# Nanobody recognition of a bacterial stress-response A/B barrel domain-containing protein

Target, a bacterial stress-response A/B barrel domain-containing protein: MAETDEIVHVVLVEWAEGAPADASEQASRLSTEHLTGIDGVLSVSSGESVSPEQLEARFDWMLVVRFRDAAARDGYLPHPSHQPVATYLGDASARVVVFDVAA

Starting nanobody, numbered sequentially along its chain: QVQLVESGGGSVQAGGSLRLSCVASGDISNIEGMGWFRQAPGKEREGVAALNTLLGATYYADSVKGRFTVSLDNAKNTVYLQMNSLKPEDTALYYCAAKEGFLTRKTFTPENWYWGQGTQVTVSA

All structures and binding outcomes described here were computed, not measured.

## 1. L55A + T104S + R105K

With L55A + T104S + R105K, predicted binding was sharply reduced. In the starting nanobody, L55 in CDR2 lay against target A86, L89 and V96. In CDR3, R105 formed a salt bridge with target D91, and T104 only grazed target G90 and S93. The mutant could not be placed reliably, so its contacts were unknown. Alanine may have been too short for leucine's hydrophobic patch, and lysine kept the charge but lacked arginine's broad guanidinium group.

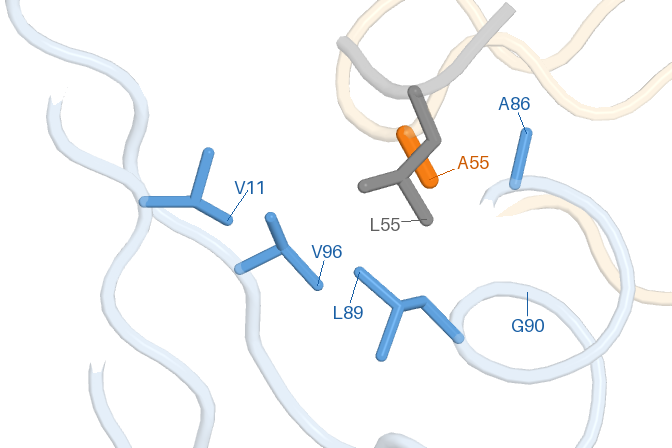
L55A beside target A86, L89 and V96, with the old side chain in gray, the new one in orange and target residues in blue. Throughout, dashed lines are the polar contacts of just the one model drawn; only those that persist from model to model count as bonds in the text.

## 2. G56K + F102L + T104S

Computed binding went up greatly with G56K + F102L + T104S. In CDR2, K56 kept glycine's backbone hydrogen bond to target Q83 and added packing against target L77, plausibly through the hydrocarbon part of its side chain. L102 in CDR3 covered target S93 and V96, as phenylalanine had, while S104 settled against target D91.

Nearby, binder A57 gained contact with target T87, and binder R105 added packing and a backbone hydrogen bond to target D91. Both loops seemed better seated, though the credit could not be divided among the substitutions. This mutant became the running best.

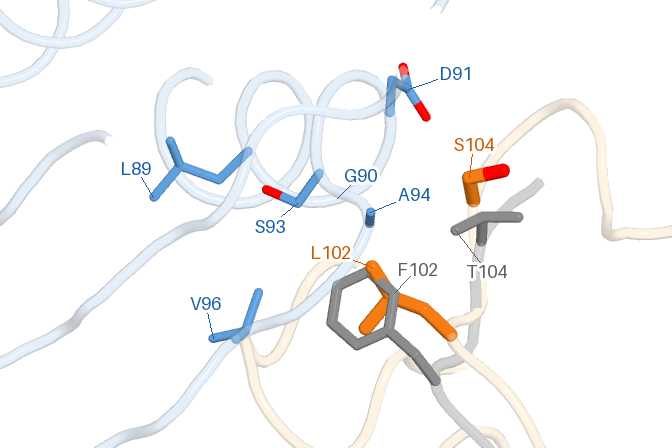
F102L and T104S near target D91, S93 and V96.

## 3. L54R + Y59W + S104Q

The mutant L54R + Y59W + S104Q was expected to be a much weaker binder. In the running best, L54 in CDR2 lightly touched target V96 and V98, Y59 rested on target T87, and S104 on target D91. No dependable complex emerged for the mutant. All three side chains had grown, and arginine put a charge beside nonpolar valines, so crowding and mismatched polarity were both possible causes.

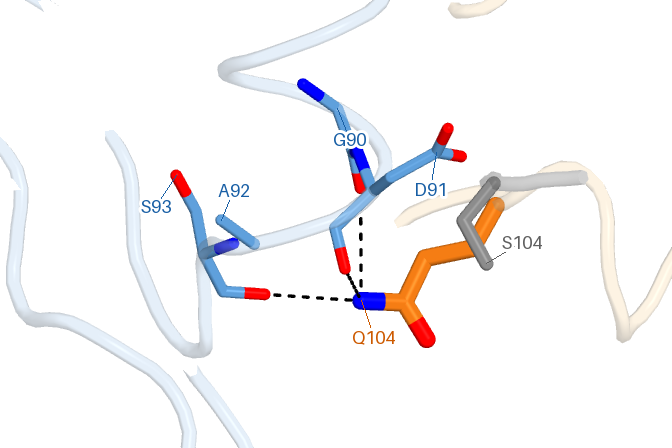
S104Q beside target G90, D91 and S93.

## 4. Y59E + S104D + R105G

Y59E + S104D + R105G was predicted to be strongly deleterious. It removed the arginine paired with target D91 and put carboxylates where the binder had packed against target T87 and D91. The mutant's pose was too uncertain to read, but repulsion from the target aspartate was a reasonable inference.

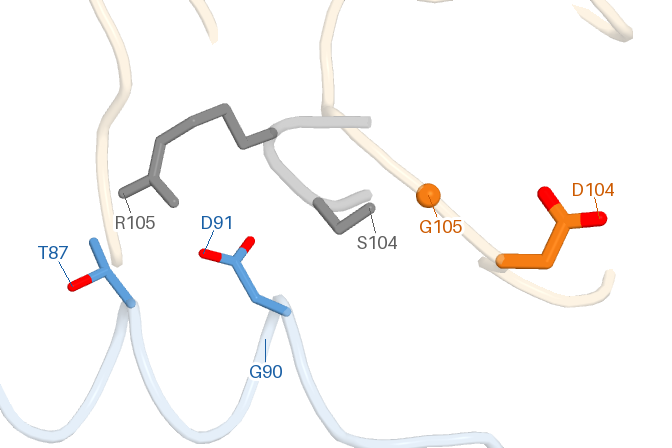
R105G and S104D near target T87, G90 and D91, with the mutant laid onto the earlier design's pose.

## 5. L55G + K56T + R105K

L55G + K56T + R105K came out far behind in the prediction. Glycine left no side chain to meet target L89 and V96, threonine had less reach toward target L77 than lysine, and the arginine at target D91 was again replaced. No convincing pose was found. Like the first mutant, this one combined a truncated L55 with R105K, so their effects could not be separated.

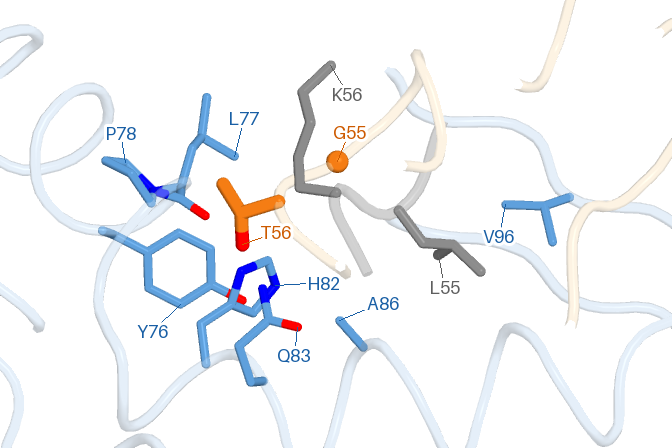
K56T and L55G near target L77, Q83, A86 and V96, with the mutant laid onto the earlier design's pose.

## 6. K56Y + R105H

Predicted binding was improved by K56Y + R105H. Y56 preserved the packing on target L77 and the backbone hydrogen bond to target Q83, and its ring may have offered the leucine a broader surface. H105 exchanged the salt bridge to target D91 for a hydrogen bond while keeping the packing and backbone bond, so the salt bridge appeared dispensable. Binder L55 also regained its contact with target A86. Both substitutions were carried into the new running best.

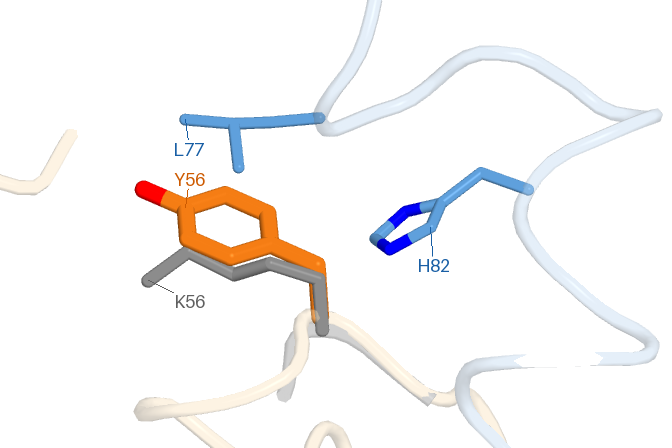
K56Y beside target L77 and H82.

## 7. L102V + L103I + S104T

Computed binding dropped steeply with L102V + L103I + S104T. L102 had lain on target S93 and V96, whereas V102 only brushed target G90 and A94. I103 lost leucine's faint contact with target G90, and T104 skimmed target G90 and D91, much as serine did in the running best. Binder L55 also left target A86. Valine was probably too short, and three consecutive beta-branched residues may have constrained CDR3.

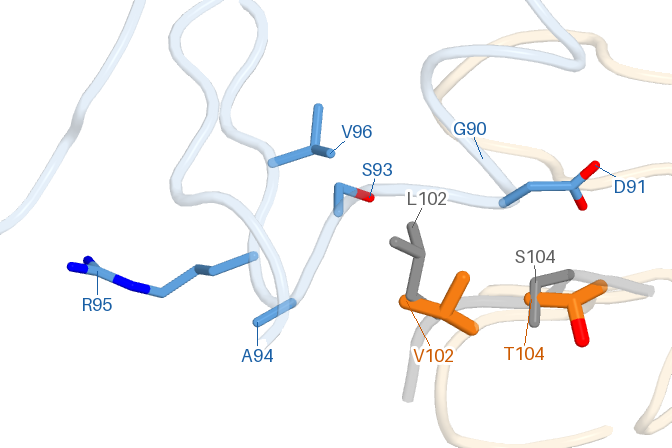
L102V and S104T near target G90, D91, S93 and V96.

## 8. Y56H + A57D + T58L

Y56H + A57D + T58L fell well behind the running best in the prediction. H56 retained tyrosine's contacts with target L77 and Q83. D57 still packed against target A86 and T87 and even added a hydrogen bond to T87. L58 leaned on target Q83 but lost threonine's hydrogen bonds to it. That loss may have mattered, as may the cost of stripping water from a carboxylate in a spot previously filled by alanine.

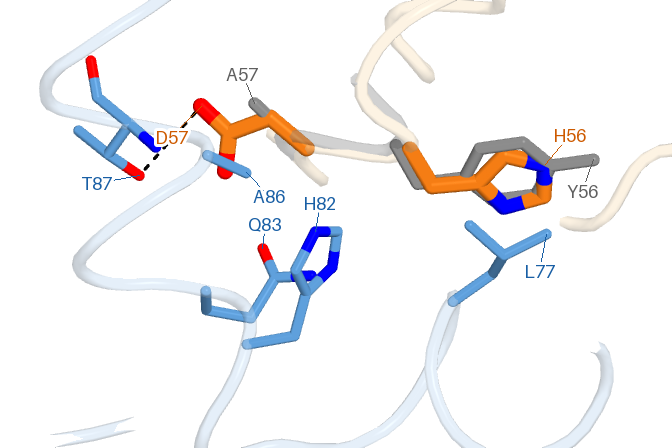
A57D and Y56H near target L77, Q83, A86 and T87.

## 9. T58D + L103D

The pair T58D + L103D was predicted to be highly deleterious. D58 kept only the backbone hydrogen bond to target Q83, and D103 lost leucine's light touch on target G90. Packing also disappeared between binder L54 and target V96, binder A57 and target T87, and binder L102 and target S93. The added negative charges appeared to loosen both loops against an already acidic target.

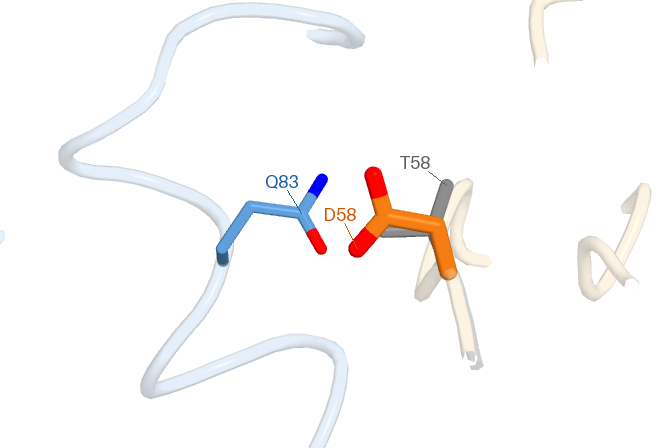
T58D beside target Q83.

## 10. N52T + L54K + A57H

For N52T + L54K + A57H, predicted binding was greatly reduced. In the running best, N52 in CDR2 just reached target G90, L54 sat on target V96, and A57 fitted against target A86 and T87. The mutant had no trustworthy pose. Lysine again brought a charge to a hydrophobic contact, and histidine may have been too bulky to lie against the target helix.

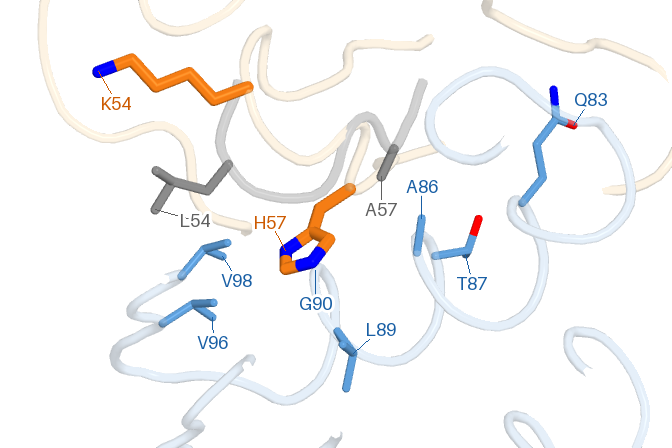
A57H and L54K near target A86, T87, V96 and V98.

## 11. L54F + L55A + Y56A

A much weaker binder was expected from L54F + L55A + Y56A. The alanines cut back the side chains that had covered target L77, A86, L89 and V96, while phenylalanine replaced a leucine resting on V96. The complex could not be modelled with confidence. A larger residue at binder position 54 apparently could not make up for the nonpolar surface removed next to it.

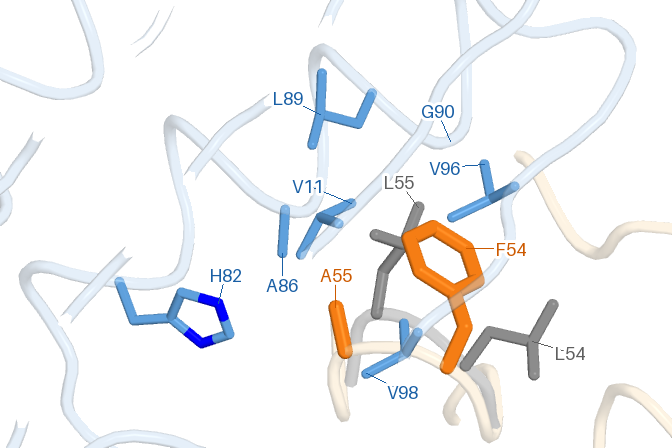
L55A and L54F near target A86, L89, V96 and V98.

## 12. L55I + L102F + H105F

Computed binding went down with L55I + L102F + H105F. I55 held on to target L89 but no longer packed on A86 or V96, suggesting that leucine's shape mattered as well as its hydrophobicity. F102 kept target S93 and V96 and added G90. F105, with no polar side-chain group, scarcely met target D91 and lost histidine's hydrogen bonds. Binder L54 and A57 also slipped off target V96 and T87, respectively.

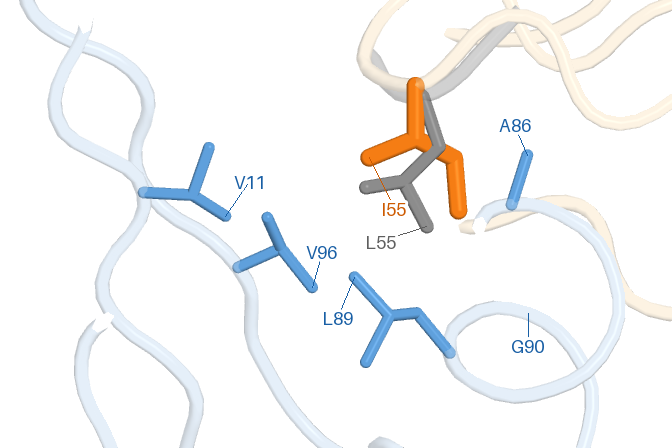
L55I beside target A86, L89 and V96.

## 13. Y56F + T58Y + H105Y

The aromatic set Y56F + T58Y + H105Y came out behind in the prediction. F56 stayed on target L77 but lost the backbone hydrogen bond to target Q83. Y58 packed against target P78 and Q83, and Y105 against target D91, but each kept only its backbone hydrogen bond. Binder L54 lost target V96, and binder L55 lost target A86. The larger rings may have gained local packing at the expense of the overall fit.

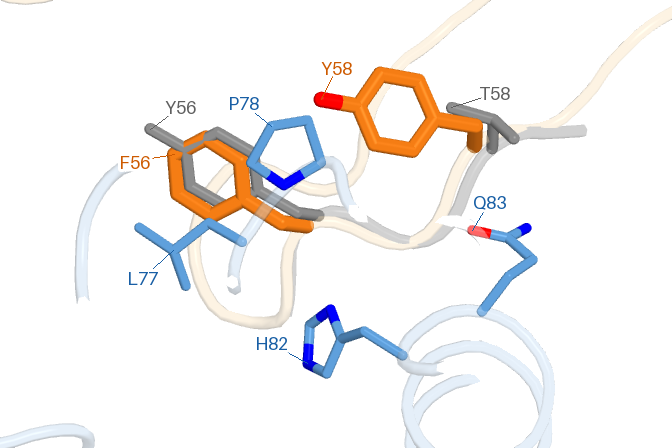
Y56F and T58Y near target L77, P78 and Q83.

## 14. Y56I + L103G

Y56I + L103G reduced predicted binding by a wide margin. I56 kept the contacts with target L77 and Q83, while G103 lost the slight contact with target G90. Binder Y59 gained packing on target T87 and a hydrogen bond to target D91, and binder L102 reached target R95. However, binder L54 and L55 lost target V96 and A86, respectively, and binder H105 lost its backbone bond to D91. These mixed changes did not explain so large a drop, though glycine may have made CDR3 too flexible.

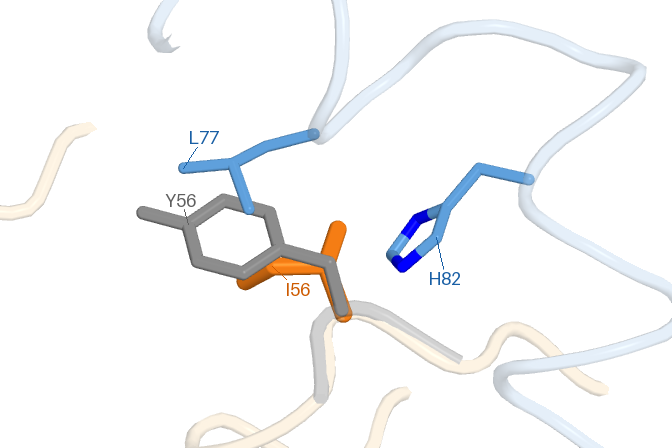
Y56I beside target L77 and H82.

## 15. T58L + K99R + H105R

T58L + K99R + H105R was predicted to be beneficial. L58 traded a hydrogen bond to target Q83 for packing, and this time the backbone bond survived. Position 99 in CDR3 made no lasting target contact as either lysine or arginine. The restored R105 kept only the backbone hydrogen bond to target D91, with no salt bridge.

Elsewhere, binder Y56 extended onto target P78 and binder Y59 hydrogen-bonded to D91, although binder L55 left target A86. A subtle reseating of CDR2 may have helped. T58L had also been part of the eighth mutant, so its presence alone did not decide the outcome. This mutant became the running best.

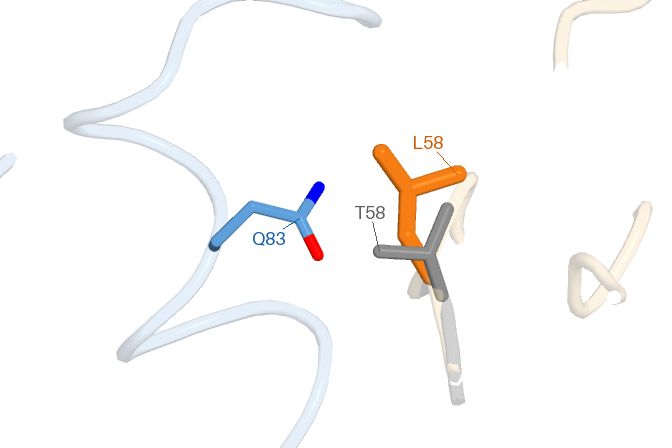
T58L beside target Q83.

## 16. L54F + Y56F + L103M

With L54F + Y56F + L103M, computed binding fell markedly. F54 only grazed target V96 and V98, where leucine had packed on V96. F56 kept target L77 and the backbone bond to Q83 but lost P78, and M103 touched target G90 as lightly as leucine had. The changes seemed modest for such a decline, but they suggested that ring shape and the tyrosine hydroxyl could affect the fit.

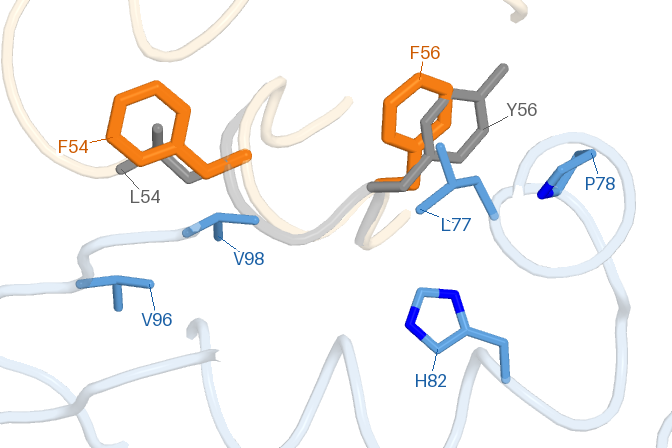
Y56F and L54F near target L77, P78, V96 and V98.

## 17. L55H + Y59L

L55H + Y59L was expected to be a far weaker binder. Histidine put a polar ring where leucine had met target L89 and V96. Leucine at binder position 59 removed both the ring that lay on target T87 and the hydroxyl able to bond to target D91. No reliable pose was obtained, and either mismatch could have been responsible.

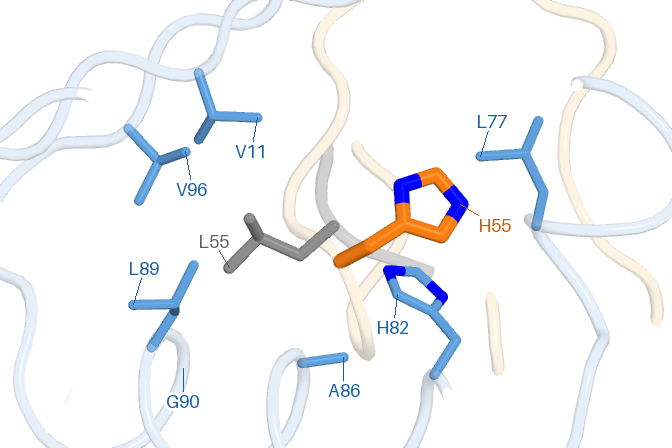
L55H near target A86, L89 and V96.

## The best design and what the target favors

The fifteenth mutant was the best overall and came out far ahead of the starting nanobody in the prediction. It differed from the start by G56Y + T58L + K99R + F102L + T104S, and its interface was modelled with confidence.

Final nanobody: QVQLVESGGGSVQAGGSLRLSCVASGDISNIEGMGWFRQAPGKEREGVAALNTLLYALYYADSVKGRFTVSLDNAKNTVYLQMNSLKPEDTALYYCAAREGLLSRKTFTPENWYWGQGTQVTVSA

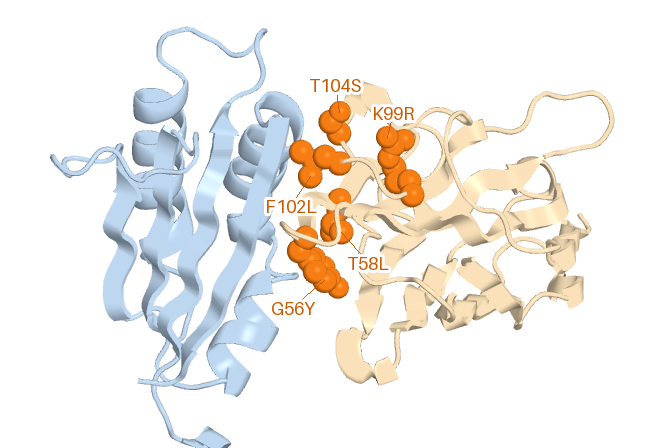
The whole final complex, with the target in pale blue, the binder in pale orange and side chains that differ from the start as orange spheres.

Every mutant combined substitutions, so the preferences at individual positions remained inferences. The predictions favored an interface carried mainly by CDR2, with leucines at binder positions 54 and 55 against target V96 and L89. Every mutant that replaced either leucine fell behind. In CDR3, they favored L102 on target S93 and V96, supported by L103 and a small S104.

Along the target helix, the predictions favored tyrosine at binder position 56 over target L77 and P78, a small A57 against target A86 and T87, and threonine or leucine at position 58. Backbone hydrogen bonds from positions 56 and 58 to target Q83 anchored this stretch. At target D91, they favored Y59, which also packed on T87, and arginine or histidine at binder position 105, where a backbone hydrogen bond was a more consistent feature of the improved designs than a salt bridge.

The predictions disfavored mutants that added acidic residues to the contacting loops, put charges beside the target's valines, truncated the hydrophobic side chains or crowded position 57. Overall, they favored closely fitted leucines and tyrosines around preserved backbone hydrogen bonds to target Q83 and D91.